# Substitutions in a minibinder directed at a BON domain-containing protein

The target was a BON domain-containing protein from Hyphomicrobiales: MAAEPFKPFTDDAAALTIGGMTVENGTDRISLSGSLDLARDRQGLDHAKALRSTLDGVIAVLEAERRLPARATVAKPAVATRKPNPFA

The starting design was a 91-residue minibinder: SKRTIIALYKILDNIDAIIAMNQKNIEKYQRAYRSASPEEQKIIEKLLTKLAKTKQKYKKMVRKYDEELDLAMELYEIRKARGGGGDDDDN

Predicted structure:
Amino acid sequence: MAAEPFKPFTDDAAALTIGGMTVENGTDRISLSGSLDLARDRQGLDHAKALRSTLDGVIAVLEAERRLPARATVAKPAVATRKPNPFA
Amino acid sequence: SKRTIIALYKILDNIDAIIAMNQKNIEKYQRAYRSASPEEQKIIEKLLTKLAKTKQKYKKMVRKYDEELDLAMELYEIRKARGGGGDDDDN
Repeated sequence: MAAEPFKPFTDDAAALTIGGMTVENGTDRISLSGSLDLARDRQGLDHAKALRSTLDGVIAVLEAERRLPARATVAKPAVATRKPNPFA
Repeated sequence: SKRTIIALYKILDNIDAIIAMNQKNIEKYQRAYRSASPEEQKIIEKLLTKLAKTKQKYKKMVRKYDEELDLAMELYEIRKARGGGGDDDDN
């Protein structure tokens, strides 16, 4: 069995790239950003397989959740914010 | 202490700036990938992976410093409520 690129939704600072697209692991979300062209050639097939392997891992974790909410909570923005410096 | 809180904010601001610059580089090479030669694409993939991993390491560092900042603020507020205004004296 091939090793997973990372453990989805863990605080492990993991990331990988498939073509020009990056995949970034996070505890609350996994971000896929950039573009990925899946050309009709060997490279396209290899990239599609890598993407499938990544998504299979993500799906397995999400399907294992005992209580998976319909959407993330309203209080969690895409990027965490910090209170303003009271001494600035 | 107040000095500790100020230092933590400075550290966090610097790391935020590093993450922002790293993100700009990621976006630059994502665009370059599309027009790069196959040889260049292999190098760009490696670079993008390193940049993305570096970004995630800094984001983890931010979370750790945010936790330290939360504790420092809590301690400062407890000491302030006791009538002490000179947390700087502890540093």

The site had two parts. One was a surface of strands and loops, including target T17, T22, E24 and S33, flanked by the acidic D11 and D37. The other was the target's C-terminal loop, from R82 to F87. The binder's first and second helices each reached both parts. All structures were computed, and every outcome was a prediction drawn from the modelled interface rather than a measurement.

## Trial 1. Position 85

The first substitution was G to A at position 85, a binder loop position with no persistent target contact. The variant was predicted to bind on par with the starting design, which remained the running best. Alanine found no lasting partner either, so its methyl group presumably had little to act on.

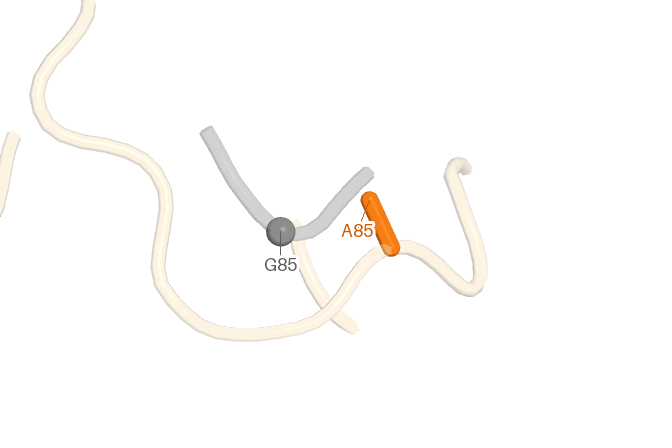
G to A at position 85, with the old side chain gray and the new one orange; target residues, blue in close-ups, were too distant to be drawn. Only one of the repeated predictions is pictured each time, with dashes for its possible hydrogen bonds; the description keeps to bonds found in a majority of the models.

## Trial 2. Positions 49 and 53

T to Y at position 49 was paired with K to V at position 53, both in helix 2. Binder T49 had hydrogen-bonded to target T17, and K53 had rested against target A15. The pair left the predicted hold on the target as it was and was not kept. Y49 exchanged the hydrogen bonds for packing against target L16, while V53 only grazed target A13 and A15. Gains and losses may have cancelled.

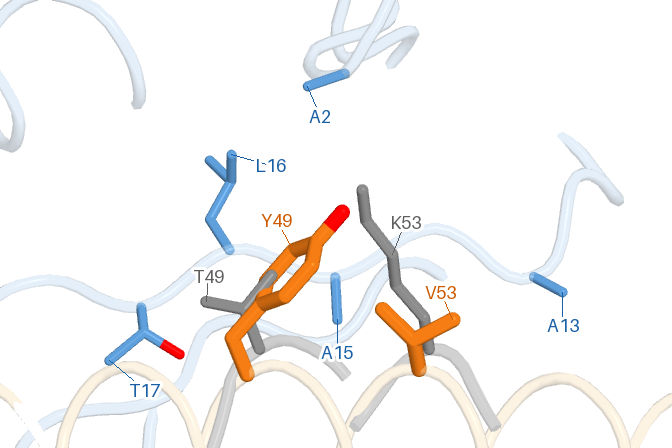
T to Y at position 49 and K to V at position 53, with target A13, A15, L16 and T17.

## Trial 3. Positions 9 and 48

This trial combined Y to F at position 9 with L to Y at position 48. Binder Y9 had lain against target R82, P84, N85 and P86, hydrogen-bonding to the backbone of K83 and P84. Binder L48 had covered target T17, G20 and T22. Taken together, the substitutions appeared binding-neutral in the model and were set aside. F9, lacking a hydroxyl, retained only the packing, whereas Y48 added hydrogen bonds to the target backbone at G19 and M21, possibly compensating.

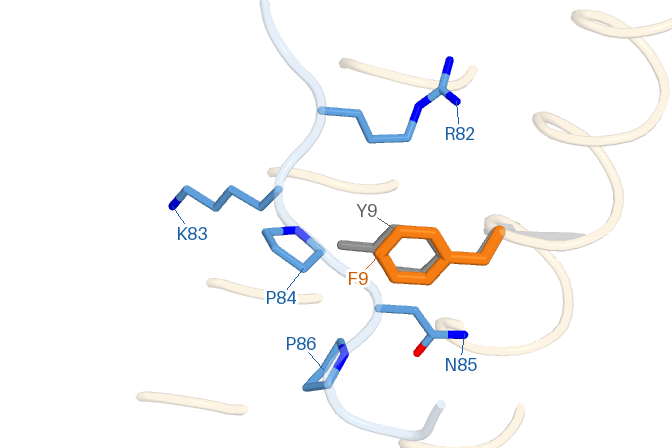
Y to F at position 9, with target R82 through P86.

## Trial 4. Positions 38 and 66

P to G at position 38 accompanied D to E at position 66. Binder P38 had no regular target partner, while D66 formed a salt bridge with target R82. Applied to the running best, the pair was predicted to favor binding, and both were carried forward. G38 stayed out of contact and E66 preserved the bridge. Binder K53 gained a bridge to target E4, and binder L69 left R82. Glutamate's longer reach or glycine's flexibility may have helped, but neither was tested alone.

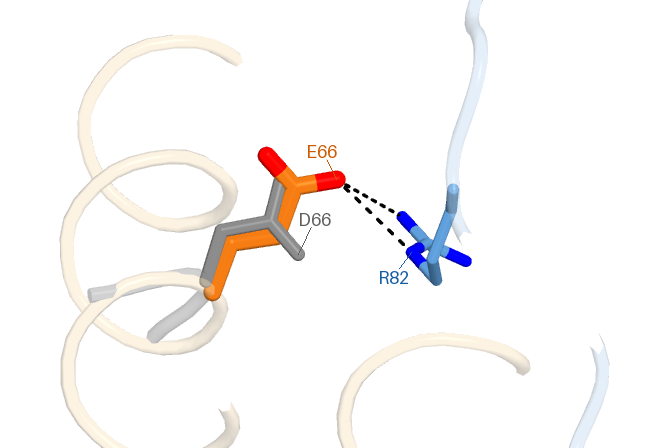
D to E at position 66, with target R82.

## Trial 5. Positions 2 and 60

The substitutions were K to R at position 2 and K to Y at position 60. Binder K2 had leaned on target F87, and K60 had touched target D11 and hydrogen-bonded to its backbone. Per the model, the pair probably lowered affinity, and it was dropped. R2 still met F87, but Y60 scarcely reached D11, and the bridge from binder K53 to target E4 disappeared. Removing a lysine beside an acidic residue was a plausible cause, though not an isolated one.

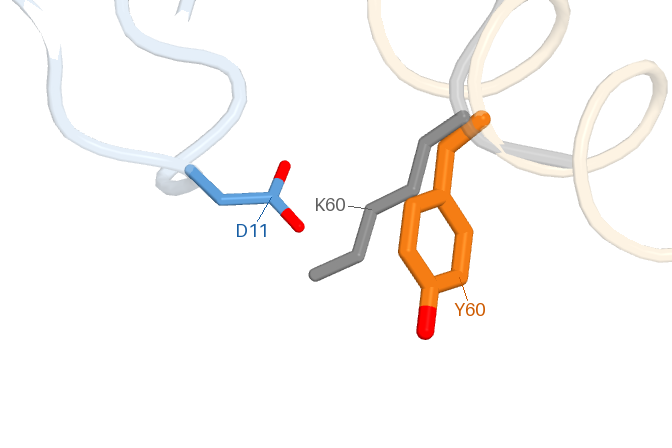
K to Y at position 60, with target D11.

## Trial 6. Position 2

K to F at position 2 replaced the lysine lying against target F87. Judged against the running best, the variant's predicted hold was neither firmer nor looser, so lysine stayed. F2 also met F87, suggesting that an aromatic ring offered little beyond lysine's hydrocarbon stem.

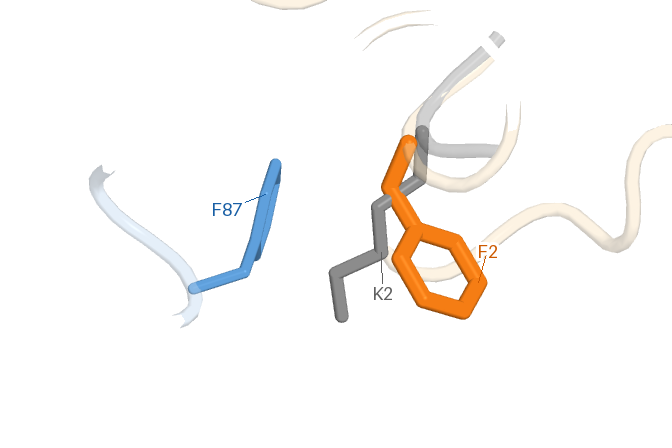
K to F at position 2, with target F87.

## Trial 7. Positions 2 and 40

K to F at position 2 was next joined by E to G at position 40. Binder K2 had contacted target F87, whereas E40 had no stable target contact. The variant was expected to bind more strongly than the running best, and both substitutions were adopted. F2 lay against F87, and G40 remained off the interface. Since F2 alone had been neutral, G40 seemed to matter, by itself or together with F2, although the contacts did not reveal why.

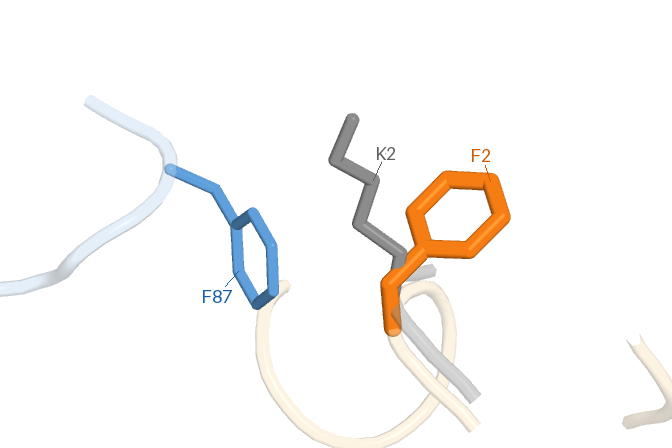
K to F at position 2, shown with target F87.

## Trial 8. Positions 12 and 41

L to I at position 12 was combined with Q to I at position 41. Binder L12 had pressed against target R82, and Q41 had brushed target Q43. The pair left the modelled hold looser and was discarded. Both isoleucines made much the same contacts, but binder E45 lost its hydrogen bond to the backbone of target G19. Beta-branched side chains may have suited these helices less well, though neither substitution could be singled out.

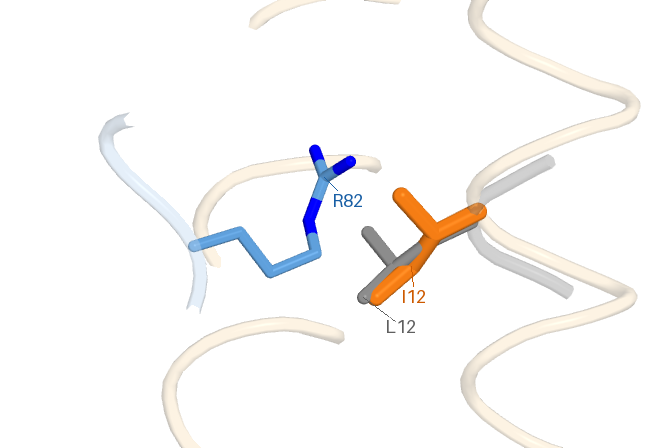
L to I at position 12, with target R82.

## Trial 9. Positions 9 and 12

Y to E at position 9 came with L to I at position 12. Binder Y9 had packed and hydrogen-bonded along the target's C-terminal loop, where L12 also met R82. Together they appeared to disfavor binding in the model and were not retained. E9 touched only target N85, I12 hardly reached R82, and binder D16 and E66 both lost their salt bridges to it. Losing the ring and adding another acid may have unsettled the arginine's surroundings, with I12 perhaps contributing.

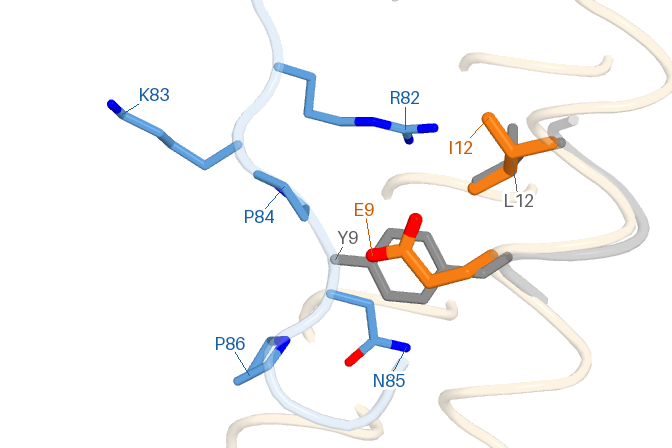
Y to E at position 9 and L to I at position 12, with target R82 through P86.

## Trial 10. Position 45

E to N at position 45 altered a residue that had touched target T17 and G19 and hydrogen-bonded to H47 and the G19 backbone. Applied to the running best, it was computed to be binding-neutral, and glutamate stayed. N45 gave up H47 but bonded to the target backbone at T17, G19 and G20. Hydrogen bonding here thus seemed not to require a charge.

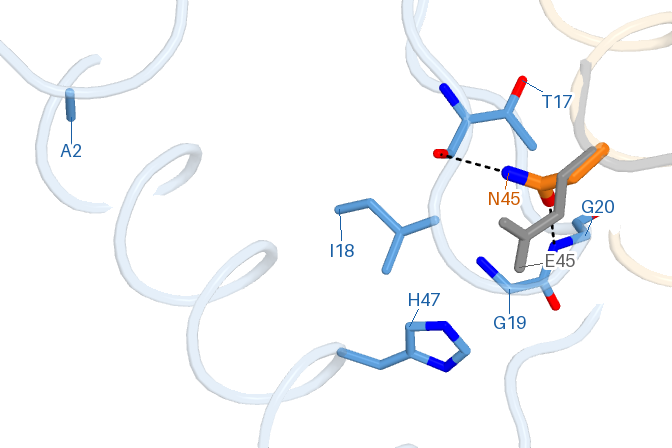
E to N at position 45, with target T17, G19, G20 and H47.

## Trial 11. Positions 33 and 63

This trial joined Y to T at position 33 with R to H at position 63. Binder Y33 had covered target G19 and G20, and R63 had formed a salt bridge with target D11. According to the model, affinity probably fell, and the running best stood. T33 still met both glycines, but H63 had no lasting contact, and binder L48 withdrew from target G20 and T22. The lost charge pair, the reduced packing or both could have been responsible.

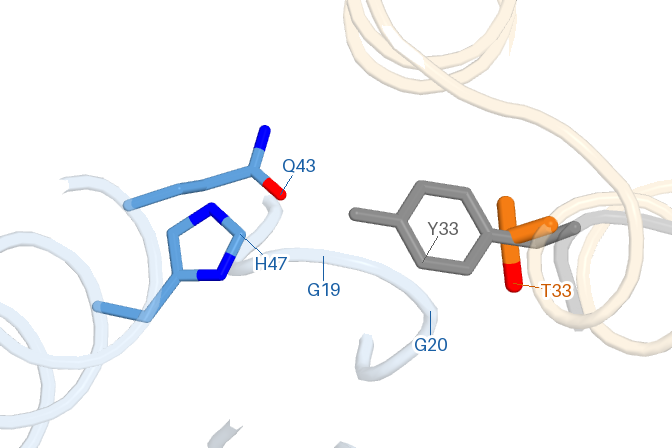
Y to T at position 33, with target G19, G20, Q43 and H47.

## Trial 12. Position 56

Q to L at position 56 changed a helix 2 residue that sat against target A13 and E24. Judged against the running best, the variant's predicted hold was far firmer, and leucine was carried forward. L56 kept both partners, and binder A52 now packed against E24, while binder K55 and L48 lost their packing with target E24 and G20, respectively. In the preceding design, Q56 had made no hydrogen bond to the target, so leucine probably filled the space without the cost of stripping water from an amide.

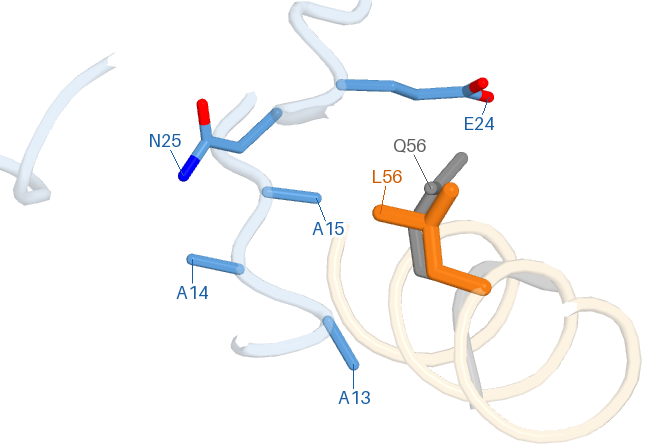
Q to L at position 56, with target A13, A14, A15, E24 and N25.

## Trial 13. Position 85

G to A at position 85 recurred on the updated binder, where this glycine still lacked a consistent target contact. Binding was predicted to match that of the running best, and glycine was retained. A85 gained no steady partner, as would be expected of a loose tail.

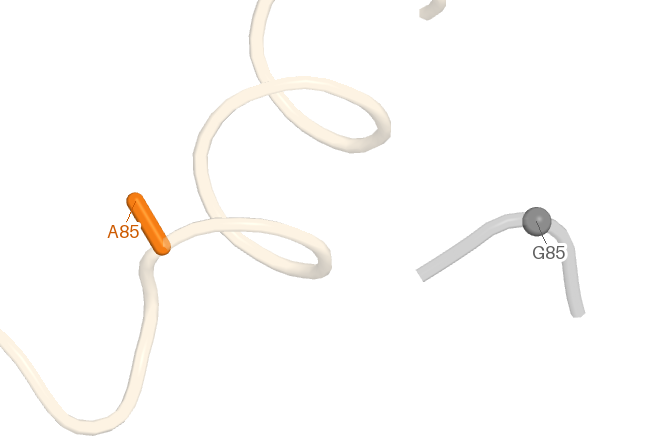
G to A at position 85, with the old binder laid onto the new pose and no target residue near enough to be drawn.

## Trial 14. Positions 30 and 34

Q to N at position 30 was paired with R to Q at position 34, both in helix 1. Binder Q30 had hydrogen-bonded to target T22 and S33 and touched G34, while binder R34 had formed a salt bridge with target D37. The pair left the computed hold far looser and was rejected.

N30 bonded instead to the target backbone at G20 and S35, and Q34 to that of S35. The bridge vanished, and binder E45 lost target T17 and G19, although binder Y33 gained target H47. The new bonds apparently could not replace those afforded by glutamine's reach and arginine's charge, but the share of each substitution remained unknown.

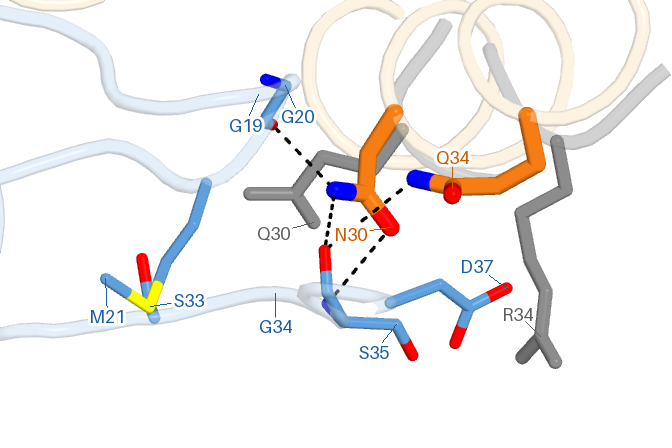
Q to N at position 30 and R to Q at position 34, with target G20, S33, G34, S35 and D37.

## Trial 15. Position 9

Y to E at position 9 was now made alone, removing the ring that lay along target R82 to P86 and the hydroxyl that bonded to that loop's backbone. Taken on its own, it appeared to disfavor binding in the model and was not kept. E9 touched and hydrogen-bonded to target N85 only, and binder I6 parted from target F87. Because phenylalanine had been tolerated here, albeit alongside another substitution, lost aromatic packing or the added charge seemed a likelier cause than the missing hydroxyl.

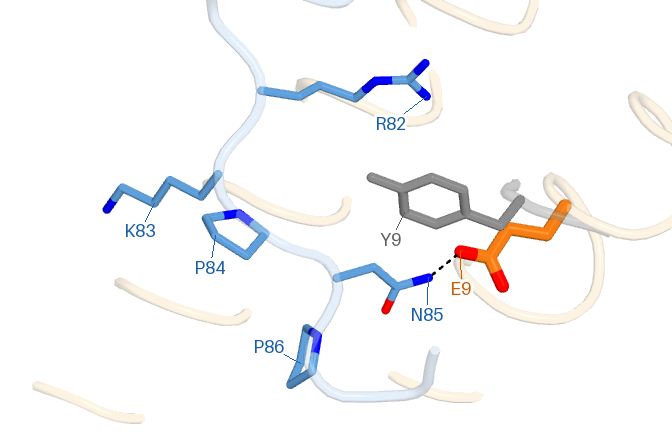
Y to E at position 9, with target R82 through P86.

## Trial 16. Position 52

A to N at position 52 enlarged a helix 2 residue that had rested against target E24. Per the model, it probably lowered affinity by a large margin, and alanine stayed. N52 hydrogen-bonded to target T17 and T22, and binder K59 gained a bridge to E24. However, binder E45 and L48 lost their packing against T17, and binder Q41 its bond to target Q43. The larger, polar side chain may have crowded a close-fitting patch at a cost its new bonds could not repay.

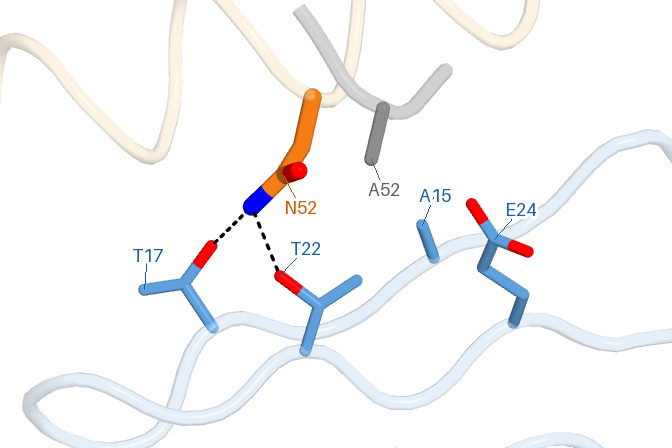
A to N at position 52, with target A15, T17, T22 and E24.

## The final design and the target's preferences

The overall best design came from trial 12: SFRTIIALYKILDNIDAIIAMNQKNIEKYQRAYRSASGEGQKIIEKLLTKLAKTKLKYKKMVRKYEEELDLAMELYEIRKARGGGGDDDDN

It carried K to F at position 2, P to G at position 38, E to G at position 40, Q to L at position 56 and D to E at position 66. It was predicted to bind far better than the starting design, with a confidently modelled interface.

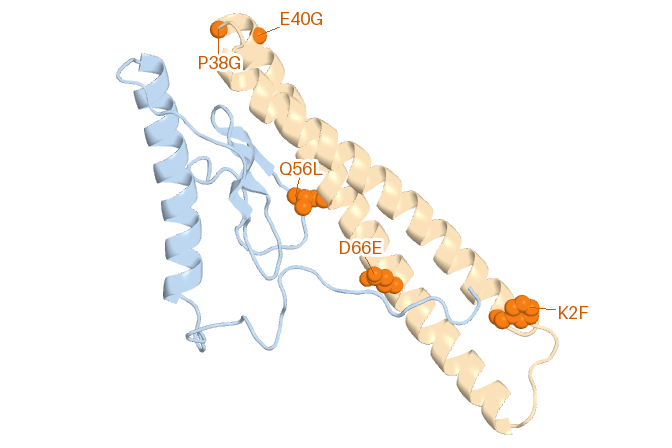
The final complex, with the target pale blue, the binder pale orange and side chains differing from the start as orange spheres.

Along the target's strands, the predictions favored close nonpolar packing, most clearly leucine at binder position 56 and a small alanine at 52. Around these they favored keeping binder Q30 for hydrogen bonds, R34 opposite target D37, and K60 and R63 opposite target D11, although that evidence came from paired substitutions. Binder position 45 accepted either glutamate or asparagine.

At the target's C-terminal loop, the predictions favored an aromatic residue at binder position 9. The best design also surrounded target R82 with binder L12, D16 and E66, and target F87 with binder F2, I5, I6 and Y76. The predictions argued against glutamate at position 9, asparagine at 52 and combinations that removed the basic partners of target D11 or D37. They favored preserving fit and charge pairing over adding hydrogen bonds at the expense of either.